Target, a host attachment protein from an unclassified Caballeronia (possibly one domain of it): MTAITWVLAADGRRARIFETRGLALDLQQVEDIRNPALQAADSIDKGRDSFAKALASFLEESRLRHRFDRLRLAVEPEFLGALRERLSSETLKLVYEARSNEVSNVNVQDARR

Starting binder, a 65-residue minibinder: DDDDEADARFAELIERAVLSPVSEYVERAARRHGLSSRDRRRLAAALFARLARQVRRRDRERRRR

Backbone model:
């Protein structure tokens, strides 16, 4: 009835997780995770893989604790593959895609006022 | 400057992420109340703007201290 949706915005540098409950459109930022390996500039690819592992482990632990019922990924394309390789099949089953493209074309230019 | 551009790209990811729950809400409202395509787009824009402002407020608060 009241589903908890997590929305993940991530790239290889950091991730932020927002939570919304049911149809309430009040997004609460519940996590802000930064990649500690960014300080080492020697291997960007290894830093991304390490971050994908950490993020996937966090999501798996959170799933097991029933912190979310559905997951939406808004992930940089180059990082998405590394992340999806590390997600459990159970977590991947909770990932959903947007159903309507009409909203993706929303123009927000008048939000200045 | 490079950090500013990367932050801007990340903010775009956040904004796209917000569209998903907005889209789901608008679809349910449209079914429940018979909204036209025009009204669906207007509702979606209003909700997106509200959520985007809410996300920006929380980001500023966290940066201060």
């Amino acid at each position: 009835m009241t589903a908890i949706t997590w929305v993940l915005a991530a790239d290889g540098r950091r991730a932020r997780i927002f939570e919304t409950r049911g149809l309430a459109l009040d997004l609460q930022q519940v996590e802000d995770i930064r990649n500690p390996a960014l300080q080492a500039a020697d291997s960007i690819d290894k830093g991304r893989d390490s971050f994908a592992k950490a993020l996937a482990s966090f999501l798996e632990e959170s799933r097991l604790r029933h912190r979310f019922d559905r997951l939406r990924l808004a992930v940089e394309p180059e990082f998405l593959g590394a992340l999806r390789e590390r997600l459990s099949s159970e977590t991947l089953k909770l990932v959903y895609e947007a159903r309507s493209n009409e909203v993706s074309n929303v123009n927000v230019q008048d939000a200045r006022r | 400057d490079d950090d500013d551009e990367a932050d801007a790209r990340f903010a775009e990811l956040i904004e796209r992420a917000v569209l998903s729950p907005v889209s789901e809400y608008v679809e349910r409202a449209a079914r429940r109340h018979g909204l036209s395509s025009r009204d669906r787009r207007r509702l979606a824009a209003a909700l997106f703007a509200r959520l985007a402002r809410q996300v920006r407020r929380r980001d500023r608060e966290r940066r201060r201290r």

The binder lays two helices across the target's strands and adjoining loops. The site mixes nonpolar residues, including the target's Phe18, Leu25 and Leu27, with charged ones such as its Arg13, Arg14, Arg16, Asp32 and Arg70. All structures and binding effects here are computer predictions, not measurements. Each design mutates the parent, meaning the best binder so far, and is compared with it.

Does L13Y+R32M+R62Y disrupt the binder's association with the target? Yes, association is predicted to be disrupted. In the parent, first-helix Leu13 packs against target Glu76, Arg32 only grazes target Leu23, and second-helix Arg62 forms a salt bridge with target Asp32. The mutations add two bulky rings and remove two positive charges, but the variant cannot be placed reliably on the target, so the cause stays open.

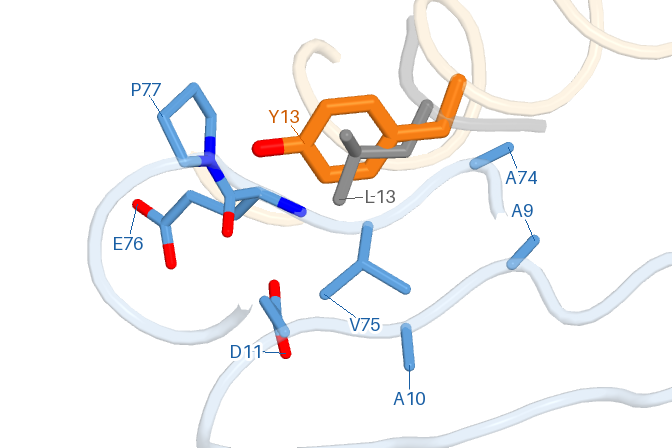
L13Y near target Ala74, Val75 and Glu76, with the old side chain in gray, the new one in orange and target residues in blue. Dashes in these pictures mark polar contacts in a single prediction; the text goes by what most predictions agree on, which may be fewer bonds.

What is the expected affinity change for A6V+A17R+L47F? A decrease. The parent's Ala6 makes a backbone hydrogen bond to target Arg13, Ala17 lies at the edge of contact with target Val7 and Ala74, and Leu47 rests on target Leu25. All three replacements are larger, so crowding is plausible, though no dependable pose is available to confirm it.

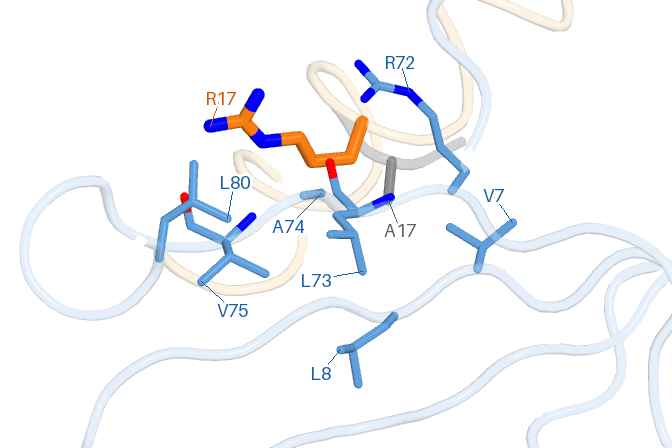
A17R laid onto the parent's pose, near target Val7, Arg72 and Ala74.

Is L13I+A44L+L51M likely to gain or lose affinity? It is predicted to lose a great deal. The parent's Leu13 meets target Glu76, while on the second helix Ala44 meets target Val103 and Leu51 meets target Leu25 and Leu27. Every replacement stays nonpolar, which suggests that shape matters beyond hydrophobicity. The variant's placement is too uncertain to show which mutation fits badly.

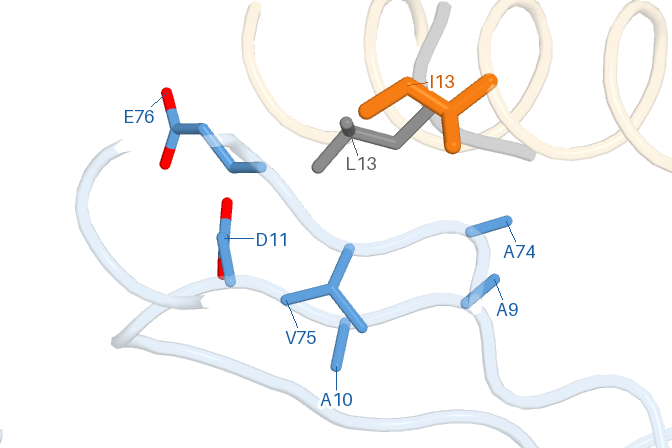
L13I near target Ala9, Ala74 and Glu76.

Does D7Q+L47F+R62N disrupt association? Yes, the model predicts that it does. Neutral amides replace two salt-bridging residues: Asp7, paired with target Arg13 and Arg14, and Arg62, paired with target Asp32. Phe again replaces the leucine that rests on target Leu25. L47F has now appeared in two weaker designs, but neither isolates it or yields a trustworthy pose.

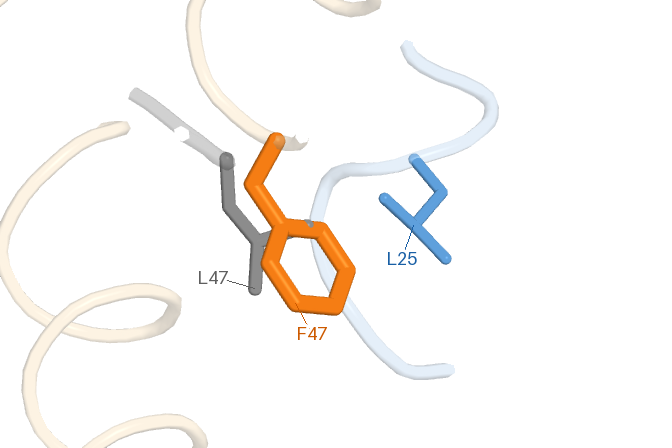
L47F beside target Leu25.

What affinity change is expected for I14V+R40Q+R62S? An increase. On the first helix, Val14 keeps isoleucine's packing on target Phe18 and also meets target Ala9. On the second, Gln40 lies against target Glu102 in place of a salt bridge, and Ser62 gives up the bridge to target Asp32, barely reaching it or Gln29. The binder's Val55 gains a backbone hydrogen bond to target Arg16, although its Asp59 now sits near the like charge of target Asp32. The two lost bridges appear dispensable in this combination, and shorter side chains may let the helices settle better. This design becomes the parent.

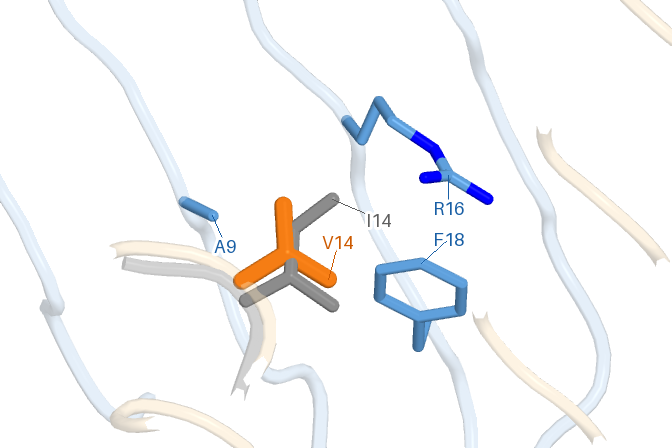
I14V among target Ala9, Arg16 and Phe18.

Assess whether E24K+R28V+A44L is likely to gain or lose affinity. It is predicted to lose affinity. The parent's Glu24, on the first helix, pairs with target Arg70 and packs on target Tyr96, so lysine would put a positive charge beside an arginine. The other mutations shorten Arg28, which lies on target Leu23, and enlarge Ala44 against target Val103. Repulsion is a reasonable suspect, but with three mutations and no reliable pose it remains a guess.

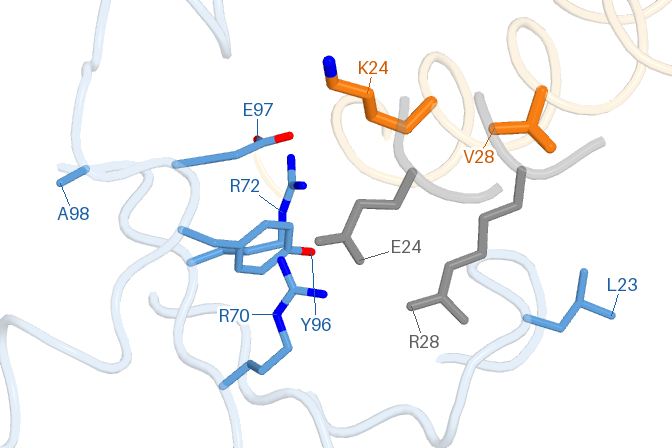
E24K and R28V near target Leu23, Arg70 and Tyr96.

Does D59F disrupt association? Yes, this single mutation is predicted to disrupt it. Asp59, late in the second helix, forms salt bridges with target Arg14 and Arg16. Phenylalanine removes the like-charge approach to target Asp32, but it cannot form those bridges. The variant's position is unresolved, so the lost pairing is a likely explanation inferred from the parent.

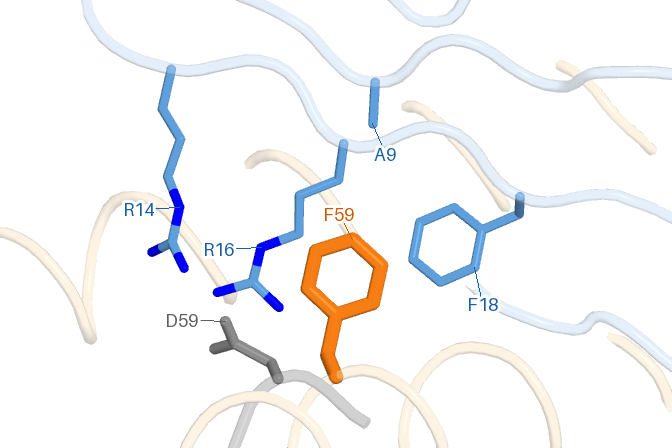
D59F near target Arg14, Arg16 and Phe18.

What is the expected affinity change for R58Q? An increase. In the parent, second-helix Arg58 only brushes target Arg16 and Gln29. Gln58 packs against target Gln29 and hydrogen-bonds to the backbone of target Leu27. Nearby, the binder's Arg50 gains a hydrogen bond to the target's Leu25 backbone, and its Val55 packs on target Leu27. A neutral amide seems to suit this exposed backbone better than a long cation close to another arginine. R58Q is carried forward.

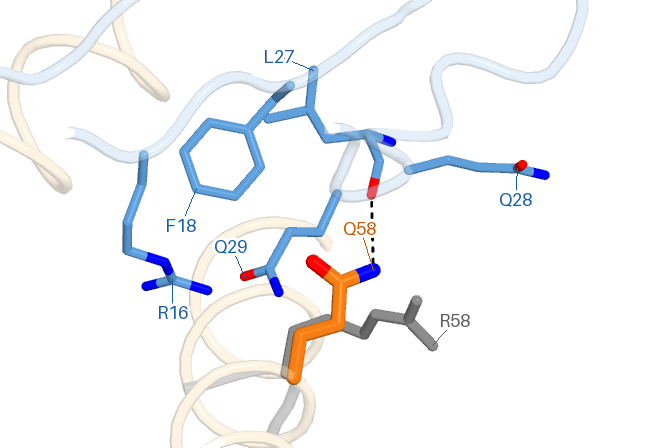
R58Q near target Arg16, Leu27 and Gln29.

Is P21L+S23R+Y25K likely to gain or lose affinity? A gain is predicted. All three mutations lie in the first helix. Leu21 keeps proline's contact with target Leu27 and adds target Val7. Lys25 trades tyrosine's packing on target Leu25 for hydrogen bonds to target Thr20 and the backbone of target Gly22 and Ala24. Arg23 finds no lasting partner, whereas serine touched target Val103.

The binder shifts, bringing its Arg50 against target Leu25 and loosening its Val18, Ser20 and Phe48 from target Leu27, Arg72 and Val108, respectively. The new packing and the lysine's hold on the loop probably outweigh these losses, though neither is tested alone. This design is the new parent.

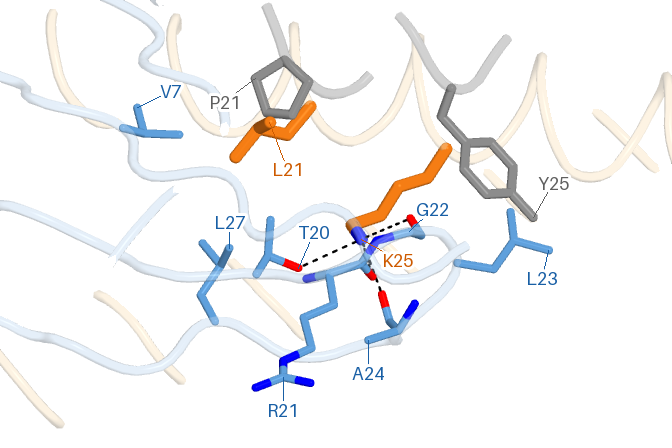
Y25K and P21L near target Val7, Thr20, Gly22, Ala24 and Leu27.

Does V18H disrupt association? Yes, severely, according to the prediction. First-helix Val18 scarcely reaches target Leu27, while histidine packs on both Leu27 and Phe18 of the target. The binder's Asp59 also regains its bridge to target Arg16. However, its Arg50 and Val55 lose their backbone hydrogen bonds to target Leu25 and Arg16, and its Leu51 leaves target Asp26. A larger, polar ring in this nonpolar patch may unseat the second helix.

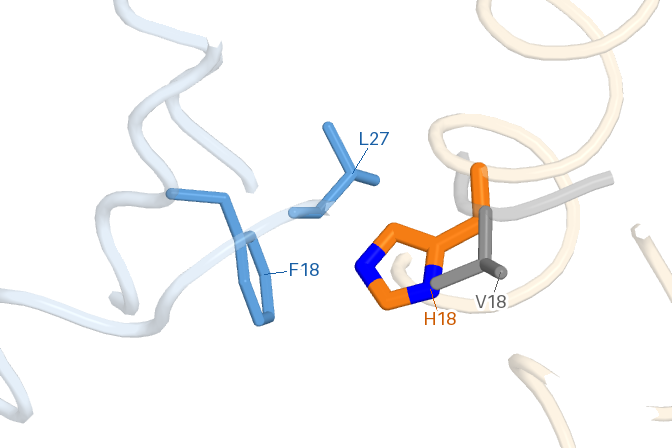
V18H beside target Phe18 and Leu27.

What affinity change is expected for V18Y+R23N+L51A? A decrease. Tyr18 packs on target Leu27, which valine only grazed, and Asn23, like the arginine it replaces, has no steady partner. Ala51 gives up leucine's packing on target Asp26 and Leu27. The binder gains contacts from Val14 to target Ala9 and from Arg28 to target Gly22, but its Arg63 approaches target Arg34 and its Arg50 again loses the backbone bond to target Leu25. Both a ring at position 18 and a gap at position 51 could contribute.

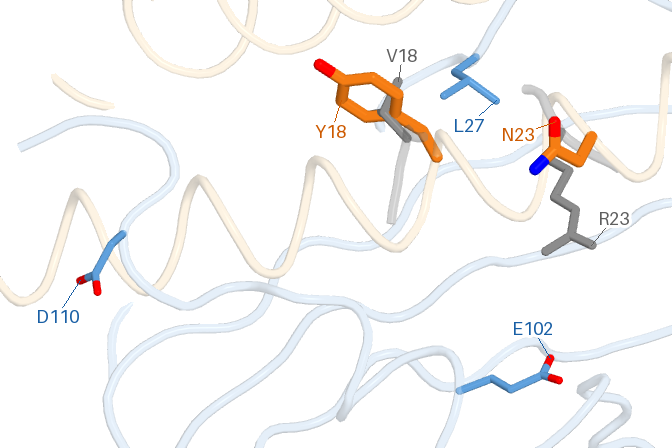
R23N and V18Y, shown with target Leu27, Glu102 and Asp110.

Assess whether D59I is likely to gain or lose affinity. A large loss is predicted. Isoleucine packs on target Arg16 and Phe18 but gives up aspartate's salt bridge to target Arg14. The binder's Gln58 and Ser62 add hydrogen bonds to target Gln29 and Arg16, while its Ala6 lets go of target Arg13 and its Leu21 leaves target Val7. Together with D59F, this suggests that nonpolar packing cannot replace a negative charge beside these arginines.

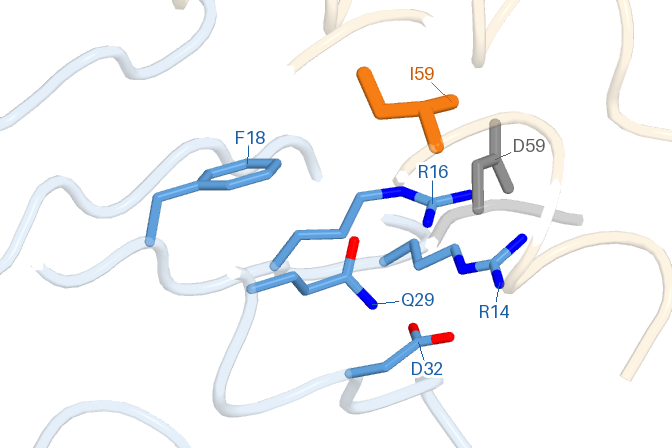
D59I among target Arg14, Arg16, Phe18 and Asp32.

Does A6G disrupt association? No, predicted association is essentially unaffected. Ala6, near the start of the first helix, packs on target Arg13 and makes a backbone hydrogen bond to it, whereas glycine hardly touches it. A new salt bridge between binder Arg9 and target Glu76 may compensate. With no clear gain, the parent keeps its alanine.

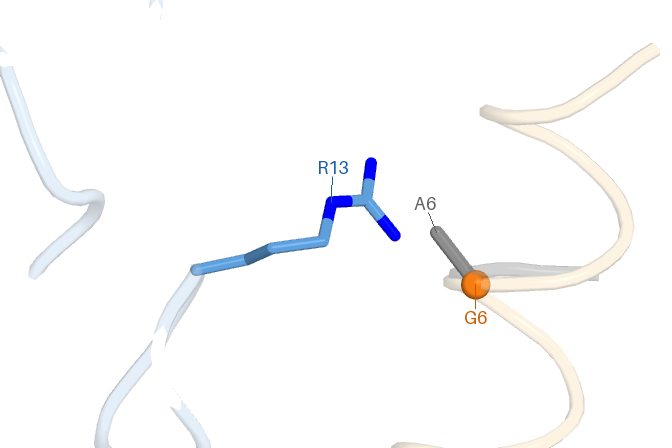
A6G beside target Arg13, with the parent laid onto the variant's pose.

What is the expected affinity change for A11S+S20G+V55A? An increase. Position 11 makes no stable contact before or after, and Gly20 loses serine's hydrogen bond to target Arg72. Ala55 keeps both valine's packing on target Phe18 and its backbone hydrogen bond to target Arg16. Elsewhere, the binder's Leu19 reaches target Val106, its Phe48 reaches target Ala111, and its Gln58 bonds to the target's Gln29 backbone. The smaller residues at 20 and 55 may allow a closer fit, but the credit cannot be divided. All three mutations are kept.

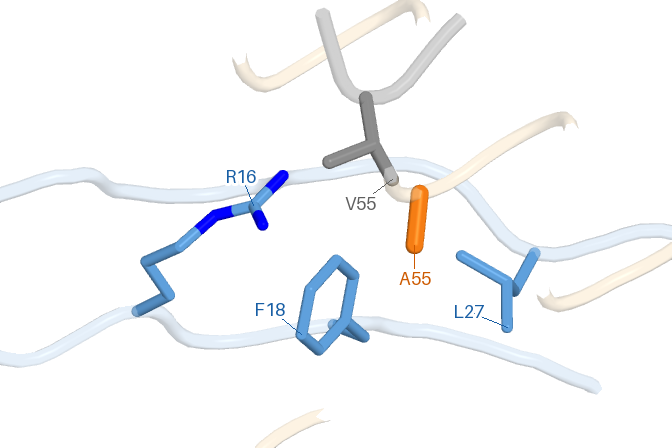
V55A near target Arg16, Phe18 and Leu27.

Is F10L+V14A+L51I likely to gain or lose affinity? It is predicted to lose heavily. The parent's Phe10, on the first helix, spreads across target Ala9, Ala10, Arg14, Ala15 and Arg16, and leucine no longer reaches Ala15. Ala14 still touches target Phe18, as valine did, but Ile51 loses leucine's hold on target Asp26 and Leu27. The binder shifts, and although its Asp7 gains a bridge to target Arg14, its Leu19, Phe48 and Arg50 lose contacts with target Val106, Ala111 and Leu25, respectively. Smaller or differently branched side chains probably fill the central interface less well.

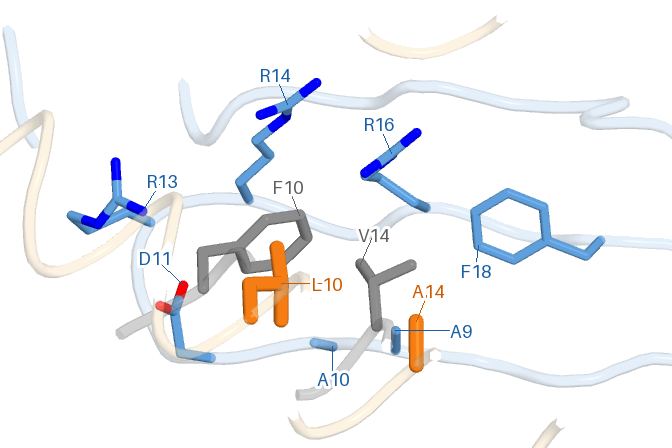
F10L and V14A near target Ala9, Arg14, Arg16 and Phe18.

Does Q54E disrupt association? Yes, a strong disruption is predicted. Second-helix Gln54 hydrogen-bonds to the backbone of target Leu27, while glutamate makes no lasting contact. It has nearly the same shape but lacks the amide's hydrogen-bond donor, and it may be repelled by target Asp26. The binder's Leu19, Phe48 and Arg50 also lose packing on target Val106, Ala111 and Leu25. New contacts from its Asp7 to target Arg14 and its Lys25 to target Ala24 apparently do not make up for this.

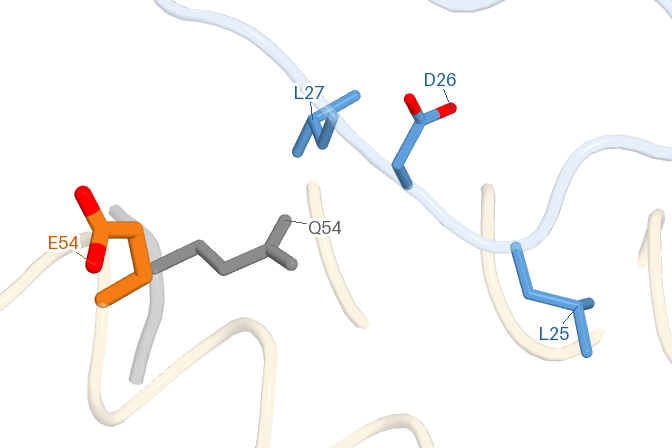
Q54E near target Leu25, Asp26 and Leu27.

The best design overall carries A11S+I14V+S20G+P21L+S23R+Y25K+R40Q+V55A+R58Q+R62S. It is predicted to bind far better than the starting binder, and its interface is modelled with confidence.

Its sequence: DDDDEADARFSELVERAVLGLVREKVERAARRHGLSSRDQRRLAAALFARLARQARRQDRESRRR

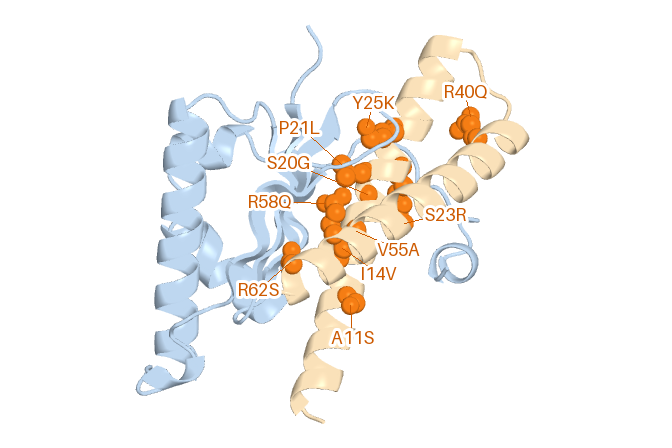
The whole final complex, with the target in pale blue, the binder in pale orange and side chains that differ from the start as orange spheres.

The predictions favor a binder that offers neutral amides to the target's exposed backbone around Leu27 and Gln29, through Gln54 and Gln58, and a negative charge to target Arg14 and Arg16, through Asp59. Single mutations support each of these choices. With less direct evidence, they also favor the binder's Lys25 and Arg50 bonding to the loop from target Gly22 to Leu25, and its Asp7 and Glu24 facing target Arg13 and Arg70.

The nonpolar contacts appear to need a close fit: binder Phe10 across the target's strands, compact Val14 and Ala55 on target Phe18, and Leu21 and Leu51 on target Leu27. The predictions argue against a ring at binder position 18, an acid at 54, arginine at 58 and a hydrophobic residue at 59. Replacing Leu13, Ala44, Leu47 or Leu51 also looks risky, though those mutations appear only in combinations.